Scientist: The target is actin-related protein 2/3 complex subunit 5.

Target sequence: MLKLADLLASNEATAALAALLAKAPVNARSQAVKDQALGQVLRVLMHVRGANGIESCIAALPEPLLDPLMKYIYRGFEVIQDNHAHLLTWHEKAVAKGQIGCVVRALTDRKRV

Starting minibinder: SRYEIAKEIVKMAETEPPEKTYEKIEKELEKASREDPKVKEEYEKNKDIIEEYKEEGKVPIKVIIILILIILPPP

Modelled complex:
């Protein structure tokens, strides 16, 4: 399997994000495992530049993956020290696709990233 | 729009004292509450939580985003 760095270098951010979201370790008991996955997701989110790039990435993303994406966005708000406006753009475009339901599910679902 | 307001607030939280950030949050929530009774109801329900975080001297970004996106009307 290709490493995350290789996917980002070849501008395949959507494929990298989809793979990470599909494997989100919501059942893991180790916070270190969850934090490692979070770090990889955040690396992809920060790699994608511009509102149009973010919107295109989300448009290509399979619909079921919006729920883990929203969970990671909220985890990102808890841990990043700057670039909050960039993460808000991800939130904005994700909500435009998934509507209020994806927000509510991310905030209330017991399966956490 | 509410995302433009939210982006302004998070940039303030990165650079300004927490007190200024809460002033902005409360100003925007009170303005929206005058325009929409549903926002007023949600603002009143959450006032105590906002006051608790103000006493801690922290601006928990997650809470700010939730309040902005749920309470403020959509564009």
């Amino acid at each position: 399997m290709l490493k995350l760095a290789d996917l980002l270098a070849s501008n395949e951010a959507t494929a990298a994000l989809a793979a990470l979201l599909a494997k989100a370790p919501v059942n893991a008991r180790s916070q270190a495992v969850k934090d490692q996955a979070l770090g990889q997701v955040l690396r992809v989110l920060m790699h994608v530049r511009g509102a149009n790039g973010i919107e295109s990435c989300i448009a290509a993303l399979p619909e079921p993956l919006l729920d883990p994406l929203m969970k990671y966005i909220y985890r990102g708000f808890e841990v990043i020290q700057d670039n909050h406006a960039h993460l808000l753009t991800w939130h904005e475009k994700a909500v435009a696709k998934g509507q209020i339901g994806c927000v509510v599910r991310a905030l209330t679902d017991r399966k956490r990233v | 729009s509410r995302y433009e307001i939210a982006k302004e607030i998070v940039k303030m939280a990165e650079t300004e004292p927490p007190e200024k950030t809460y002033e902005k949050i409360e100003k925007e929530l009170e303005k929206a509450s005058r325009e929409d009774p549903k926002v007023k109801e949600e603002y009143e329900k959450n006032k105590d939580i906002i006051e608790e975080y103000k006493e801690e001297g922290k601006v928990p970004i997650k809470v700010i985003i939730i309040l902005i996106l749920i309470i403020l009307p959509p564009p």

Colleague: All the structures and binding outcomes we discuss are computed, and none is measured.

Scientist: The first round is Y3N, in the binder's first helix. How does it do?

Colleague: It underperforms the starting design in silico, so the start remains our reference, the best design so far. The binder's Tyr3 hydrogen-bonds to the target's His91 and rests against both His91 and Glu92. Asparagine is probably too short to do the same, and the variant has no reliable predicted pose.

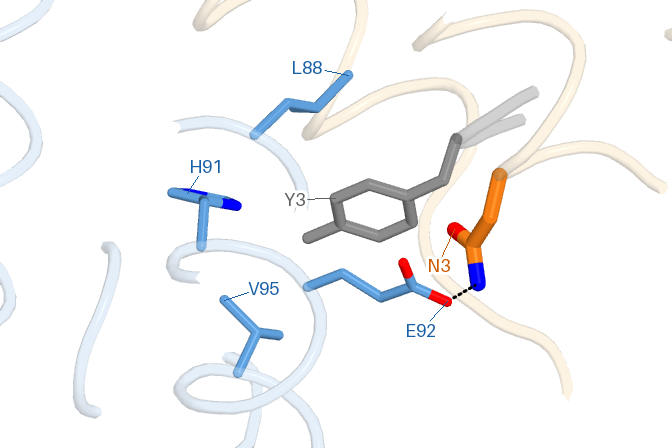
Y3N is shown with the old side chain in gray, the new one in orange, and target residues Leu88, His91, Glu92 and Val95 in blue. Each close-up shows one of several predicted models, with close polar atoms joined by dashes; the discussion ignores those that don't recur across predictions.

Scientist: What about K7D, one turn along that helix?

Colleague: That underperforms too. The binder's Lys7 lies against target Ala85 and Leu88, hydrogen-bonds to Thr89 and forms a salt bridge with Glu92. The variant's placement is uncertain, but aspartate would shorten the side chain and bring a negative charge toward that glutamate.

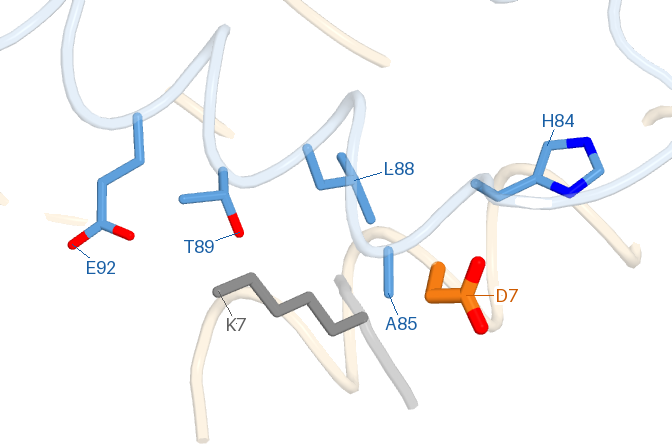
K7D is shown with target His84, Ala85, Leu88, Thr89 and Glu92.

Scientist: And V10E+E14D, farther along?

Colleague: The pair underperforms the reference. Binder Val10 covers target His84 and Leu88, while binder Glu14 hydrogen-bonds to the backbone and side chain of His84. No dependable pose emerges. Burying a charge or shortening the acid's reach could each hurt, and this round cannot separate them.

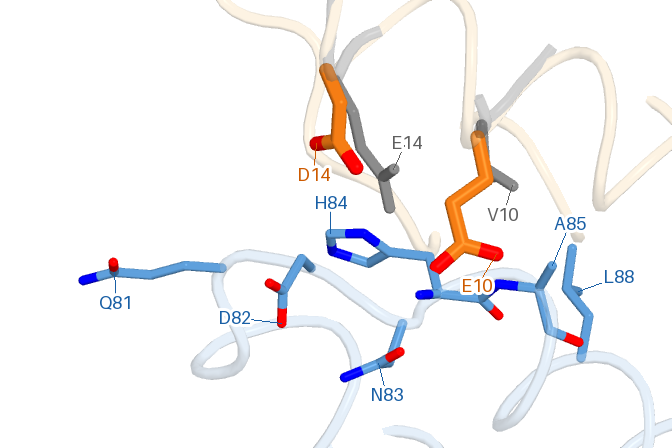
V10E+E14D is overlaid on the earlier pose, with target Gln81, Asp82, Asn83, His84, Ala85 and Leu88.

Scientist: How does A6L, also in the first helix, fare?

Colleague: It outperforms the start by a wide margin in silico and becomes the reference. Alanine only grazes the target's Leu88, whereas leucine reaches far enough to pack against it, plausibly filling out a hydrophobic patch. Binder Val10 and Lys11 also gain contact with target Ala85, and binder Glu14 adds a hydrogen bond to the backbone of target Asn83.

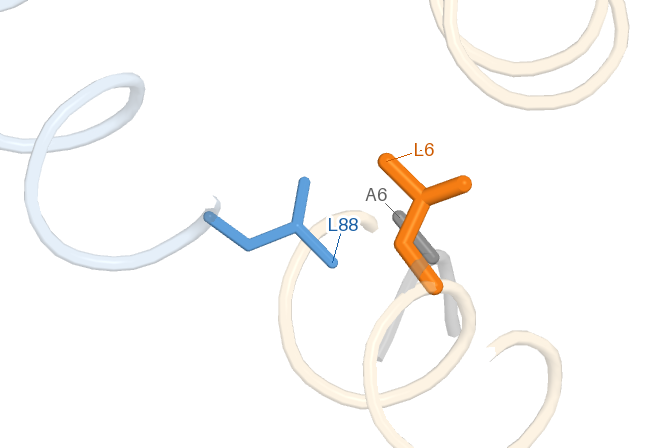
A6L is shown beside target Leu88.

Scientist: With Leu6 carried forward, what does E14D+I61T do?

Colleague: It underperforms heavily. Binder Glu14 touches target Asp82 and hydrogen-bonds to Asn83 and His84, while Ile61, in the binder's fourth helix, leans on that same histidine. Both replacements are smaller and may loosen the hold there, but the pose is unresolved and neither can be blamed alone.

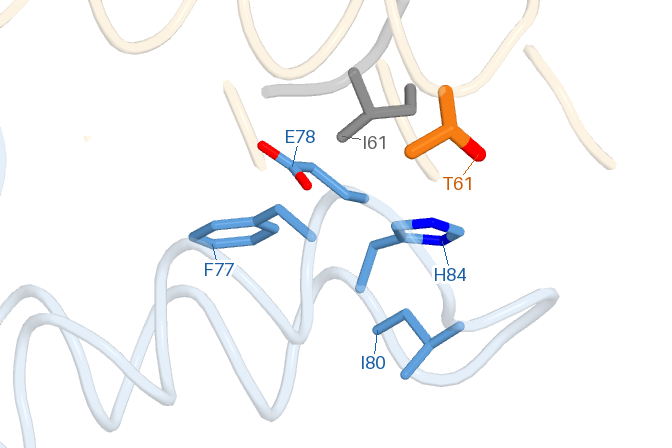
I61T is shown with target Phe77, Glu78, Ile80 and His84.

Scientist: What happens with E14M on its own?

Colleague: It falls far below the reference in silico, with no trustworthy pose. Methionine has length but lacks the carboxylate, so it presumably cannot replace the hydrogen bonds to target Asn83 and His84, where a loop enters a helix.

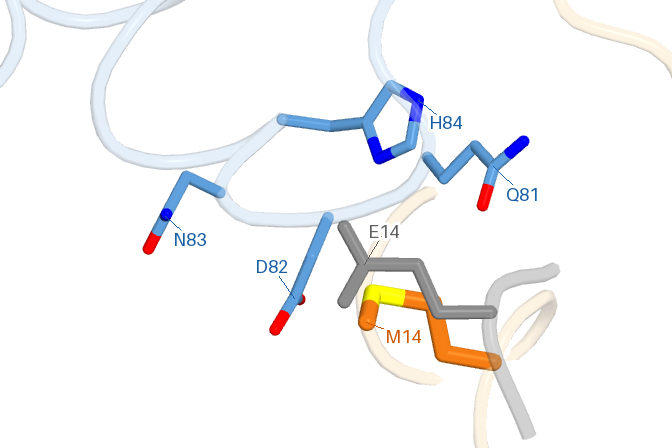
E14M appears with target Gln81, Asp82, Asn83 and His84.

Scientist: And E14Q?

Colleague: Glutamine also underperforms by a large margin. It hydrogen-bonds to the backbone of target Gln81 in place of glutamate's partners. Binder Leu6 loses target Leu88, and binder Val10 and Lys11 lose Ala85. Since the shape hardly changes, the negative charge probably matters in this arrangement, as acids often suit the exposed backbone NH groups at the start of a helix.

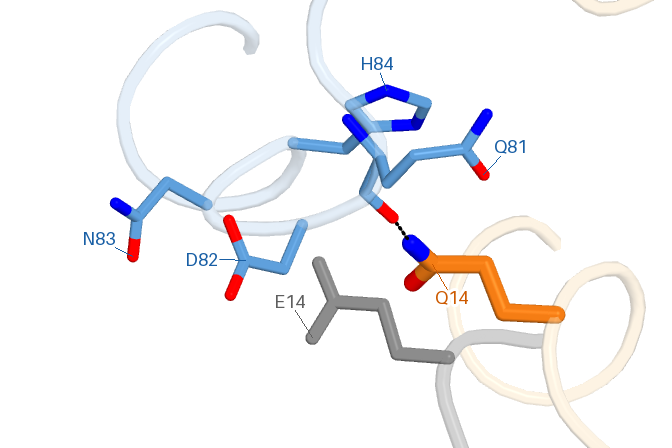
E14Q appears with target Gln81, Asp82, Asn83 and His84.

Scientist: Back at binder position 3, how does Y3I do?

Colleague: It strongly underperforms. In this reference, Tyr3 lies against target Leu88, His91 and Glu92 and hydrogen-bonds to His91. Isoleucine gives no settled pose, suggesting that hydrophobic bulk is a poor substitute for a flat ring with a polar tip.

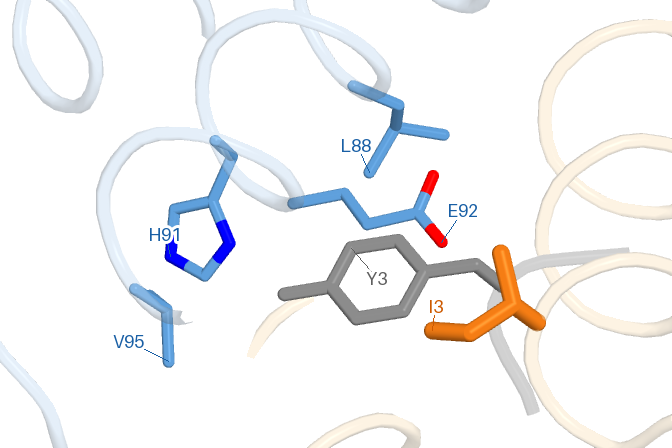
Y3I is overlaid on the earlier pose, with target Leu88, His91, Glu92 and Val95.

Scientist: What about Y3K?

Colleague: The reference far outperforms it in silico. Lysine could in principle pair with the target's Glu92, but no convincing pose supports that. A flexible chain probably cannot reproduce tyrosine's fit against target His91.

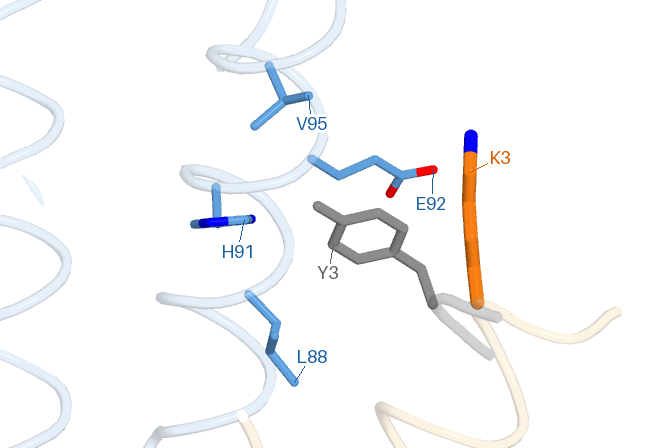
Y3K is shown with target Leu88, His91, Glu92 and Val95.

Scientist: This round is L69Q, in the binder's fourth helix. What is the outcome?

Colleague: It underperforms. Leu69 only brushes target His91, and glutamine finds no lasting partner. Elsewhere, binder Tyr3, Glu14 and Lys62 lose packing against target Leu88, His84 and Tyr74, respectively, and binder Glu4 comes near the similarly charged target Glu92. The cost may therefore be indirect, through how the helices sit.

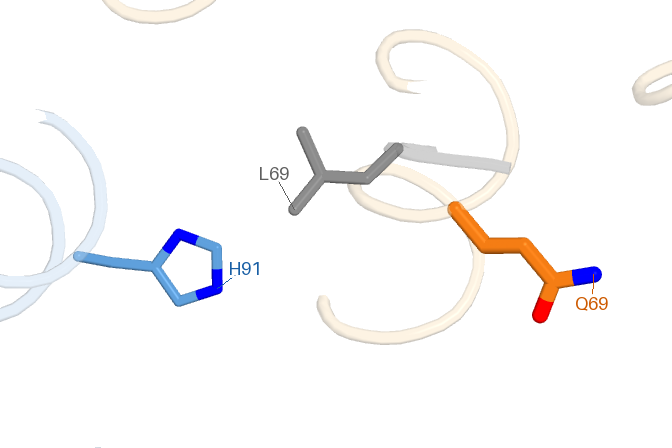
L69Q is shown beside target His91.

Scientist: And I61N, in the same helix?

Colleague: It outperforms the reference in silico and is kept alongside Leu6. Isoleucine simply rests on target His84. Asparagine hydrogen-bonds to that histidine and to the target backbone at Phe77, Glu78 and Ile80, and also packs against Glu78. Its small amide seems suited to the backbone groups exposed where a helix ends.

The pose shifts as well. Binder Ile64 meets target His84 and binder Ile65 meets Glu78, though binder Glu4 approaches the like charge of Glu92. Binder Tyr3 loses target Leu88, and binder Glu14 loses both its Asp82 contact and its bond to the His84 backbone.

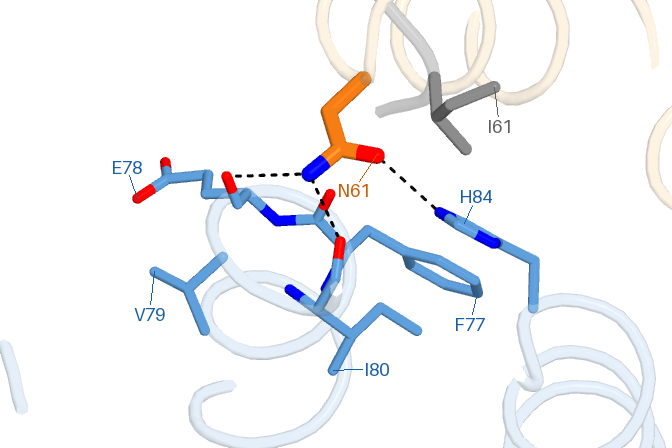
I61N is shown with target Phe77, Glu78, Val79, Ile80 and His84.

Scientist: How does Y3N do on this new reference?

Colleague: Here it underperforms severely. After the shift, binder Tyr3 still hydrogen-bonds to target His91 and contacts Glu92. Asparagine again leaves the placement uncertain, probably for lack of reach and surface.

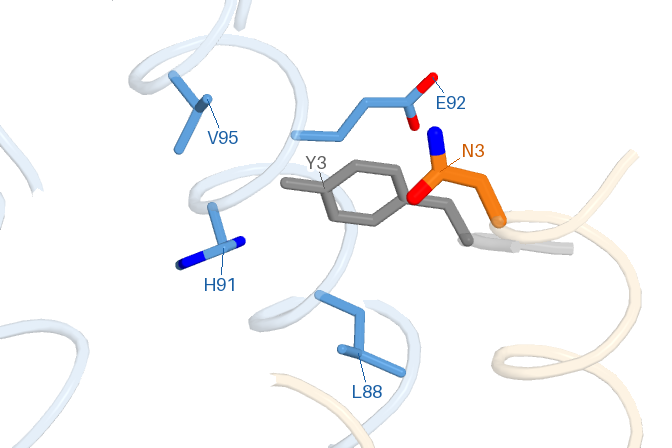
Y3N appears with target Leu88, His91, Glu92 and Val95.

Scientist: What about a longer side chain, with Y3R?

Colleague: Arginine lands far behind the reference in silico, without a reliable pose. It offers length and a flat, hydrogen-bonding end, but these apparently do not replace the tyrosine ring against target His91 and Glu92.

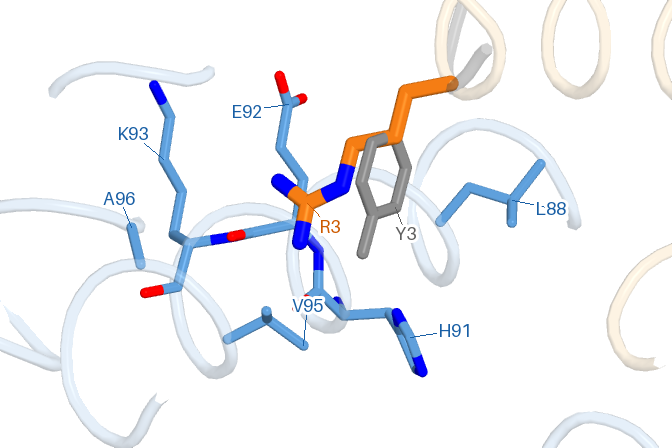
Y3R is overlaid on the earlier pose, with target Leu88, His91, Glu92, Lys93, Val95 and Ala96.

Scientist: And Y3K in this background?

Colleague: Once more it greatly underperforms, and the binder cannot be placed with confidence. Together with arginine, this suggests that a positive charge near target Glu92 does not repay the loss of tyrosine's contacts.

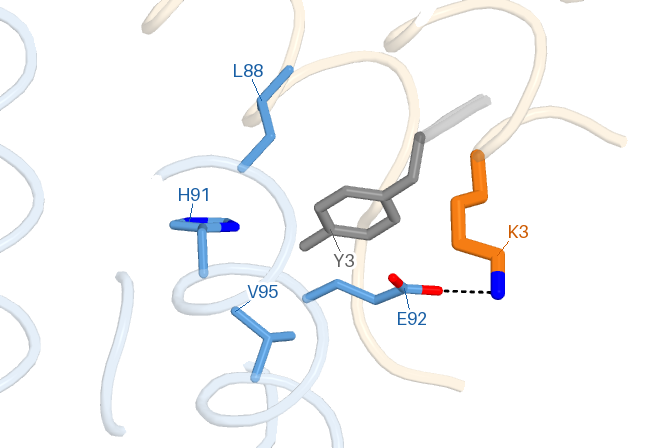
Y3K appears with target Leu88, His91, Glu92 and Val95.

Scientist: What does N61M do?

Colleague: It underperforms by a wide margin. Methionine packs against target Phe77 and His84 but gives up asparagine's hydrogen bonds. Binder Glu14 recovers contacts with target Asp82 and His84, while binder Leu6, Ile64 and Ile65 lose Leu88, His84 and Glu78, respectively. With isoleucine also trailing asparagine, this site appears to prefer well-placed polar bonds to nonpolar packing.

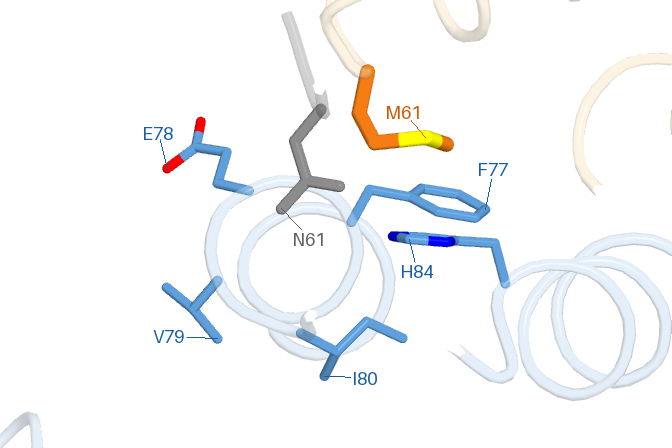
N61M is shown with target Phe77, Glu78, Val79, Ile80 and His84.

Scientist: How about L6E, back in the first helix?

Colleague: In silico it does far worse than the reference, and its pose is unresolved. Glutamate would put a charge where binder Leu6 meets target Leu88. That fits the alanine comparison, as the spot seems to need both reach and nonpolar character.

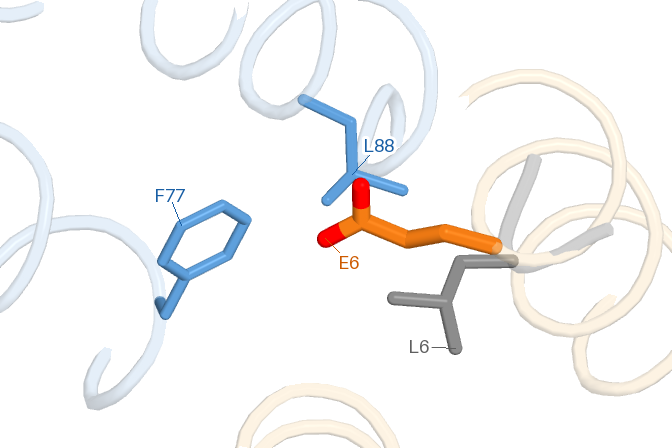
L6E is overlaid on the earlier pose, with target Phe77 and Leu88.

Scientist: What comes of A32L+I65L, in the binder's second and fourth helices?

Colleague: Together they outperform the reference in silico, and both are kept. Position 32 has no persistent target contact before or after, and Leu65 touches target Phe77 and Glu78 just as isoleucine does. Binder Glu4 is no longer close to target Glu92, which may ease repulsion, while binder Pro75 loses contact with target Ile100. The contacts do not clearly explain the gain, and neither replacement can take sole credit.

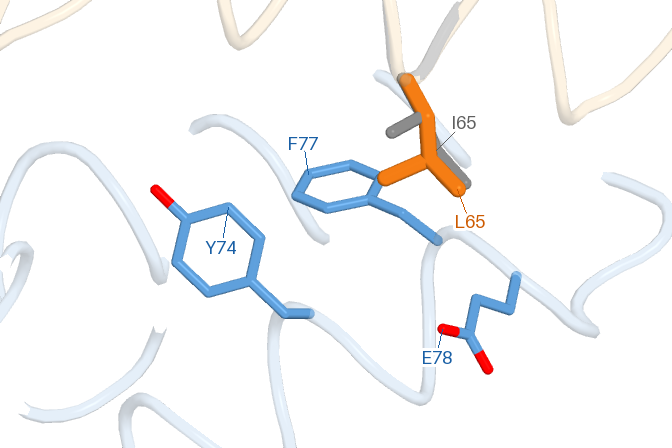
I65L is shown with target Tyr74, Phe77 and Glu78.

Scientist: And Y3F on that design?

Colleague: It underperforms sharply, with no dependable pose. Phenylalanine keeps the ring and removes only the hydroxyl, which points to the hydrogen bond with target His91 as an important part of tyrosine's contribution.

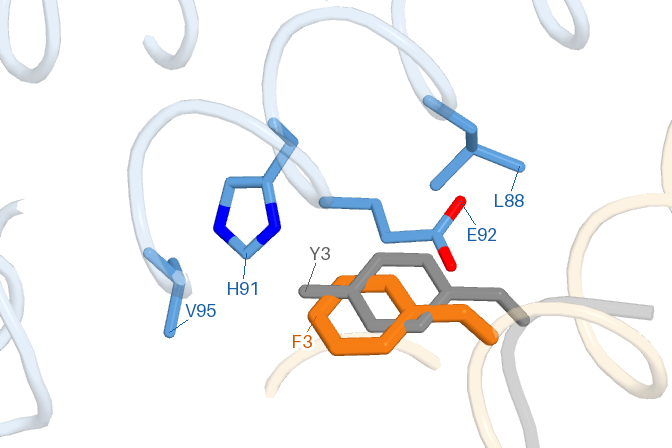
Y3F is shown with target Leu88, His91, Glu92 and Val95.

Scientist: Which design is best overall?

Colleague: The one carrying A6L+A32L+I61N+I65L. It far outperforms the start in silico, and its interface is predicted with confidence.

Final sequence: SRYEILKEIVKMAETEPPEKTYEKIEKELEKLSREDPKVKEEYEKNKDIIEEYKEEGKVPNKVILILILIILPPP

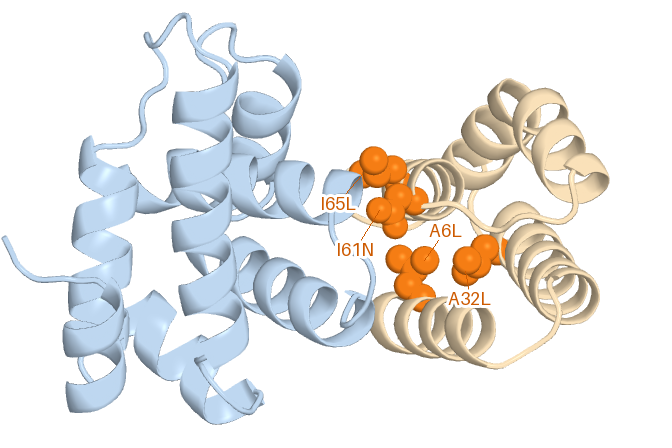
The final complex has the target in pale blue and the binder in pale orange, with side chains that differ from the start as orange spheres.

Scientist: So what does this target want from a binder?

Colleague: The predictions favor a nonpolar center with specific polar contacts at its edges. In the center, binder Leu6, Val10 and Ile68 cover target Leu88, binder Leu65 and Ile68 meet Phe77, and binder Ile64 rests on His84. To one side, binder Leu69 and Pro74 reach target Leu107 and Val103.

At the edges, they favor tyrosine at binder position 3, hydroxyl included, for target His91. They also favor lysine at 7 for target Thr89 and Glu92, and asparagine at 61 for target His84 and the backbone of Glu78 and Ile80. Glutamate is the preferred residue at binder position 14 before the pose shifts, although it is not among the final contacts.

The changes they disfavor are any of the tested substitutes for Tyr3, an acid at 6 or 7, methionine or glutamine at 14, a nonpolar side chain at 61, and glutamine at 69. An acid at 10 is also suspect, but it appears only in a pair of replacements.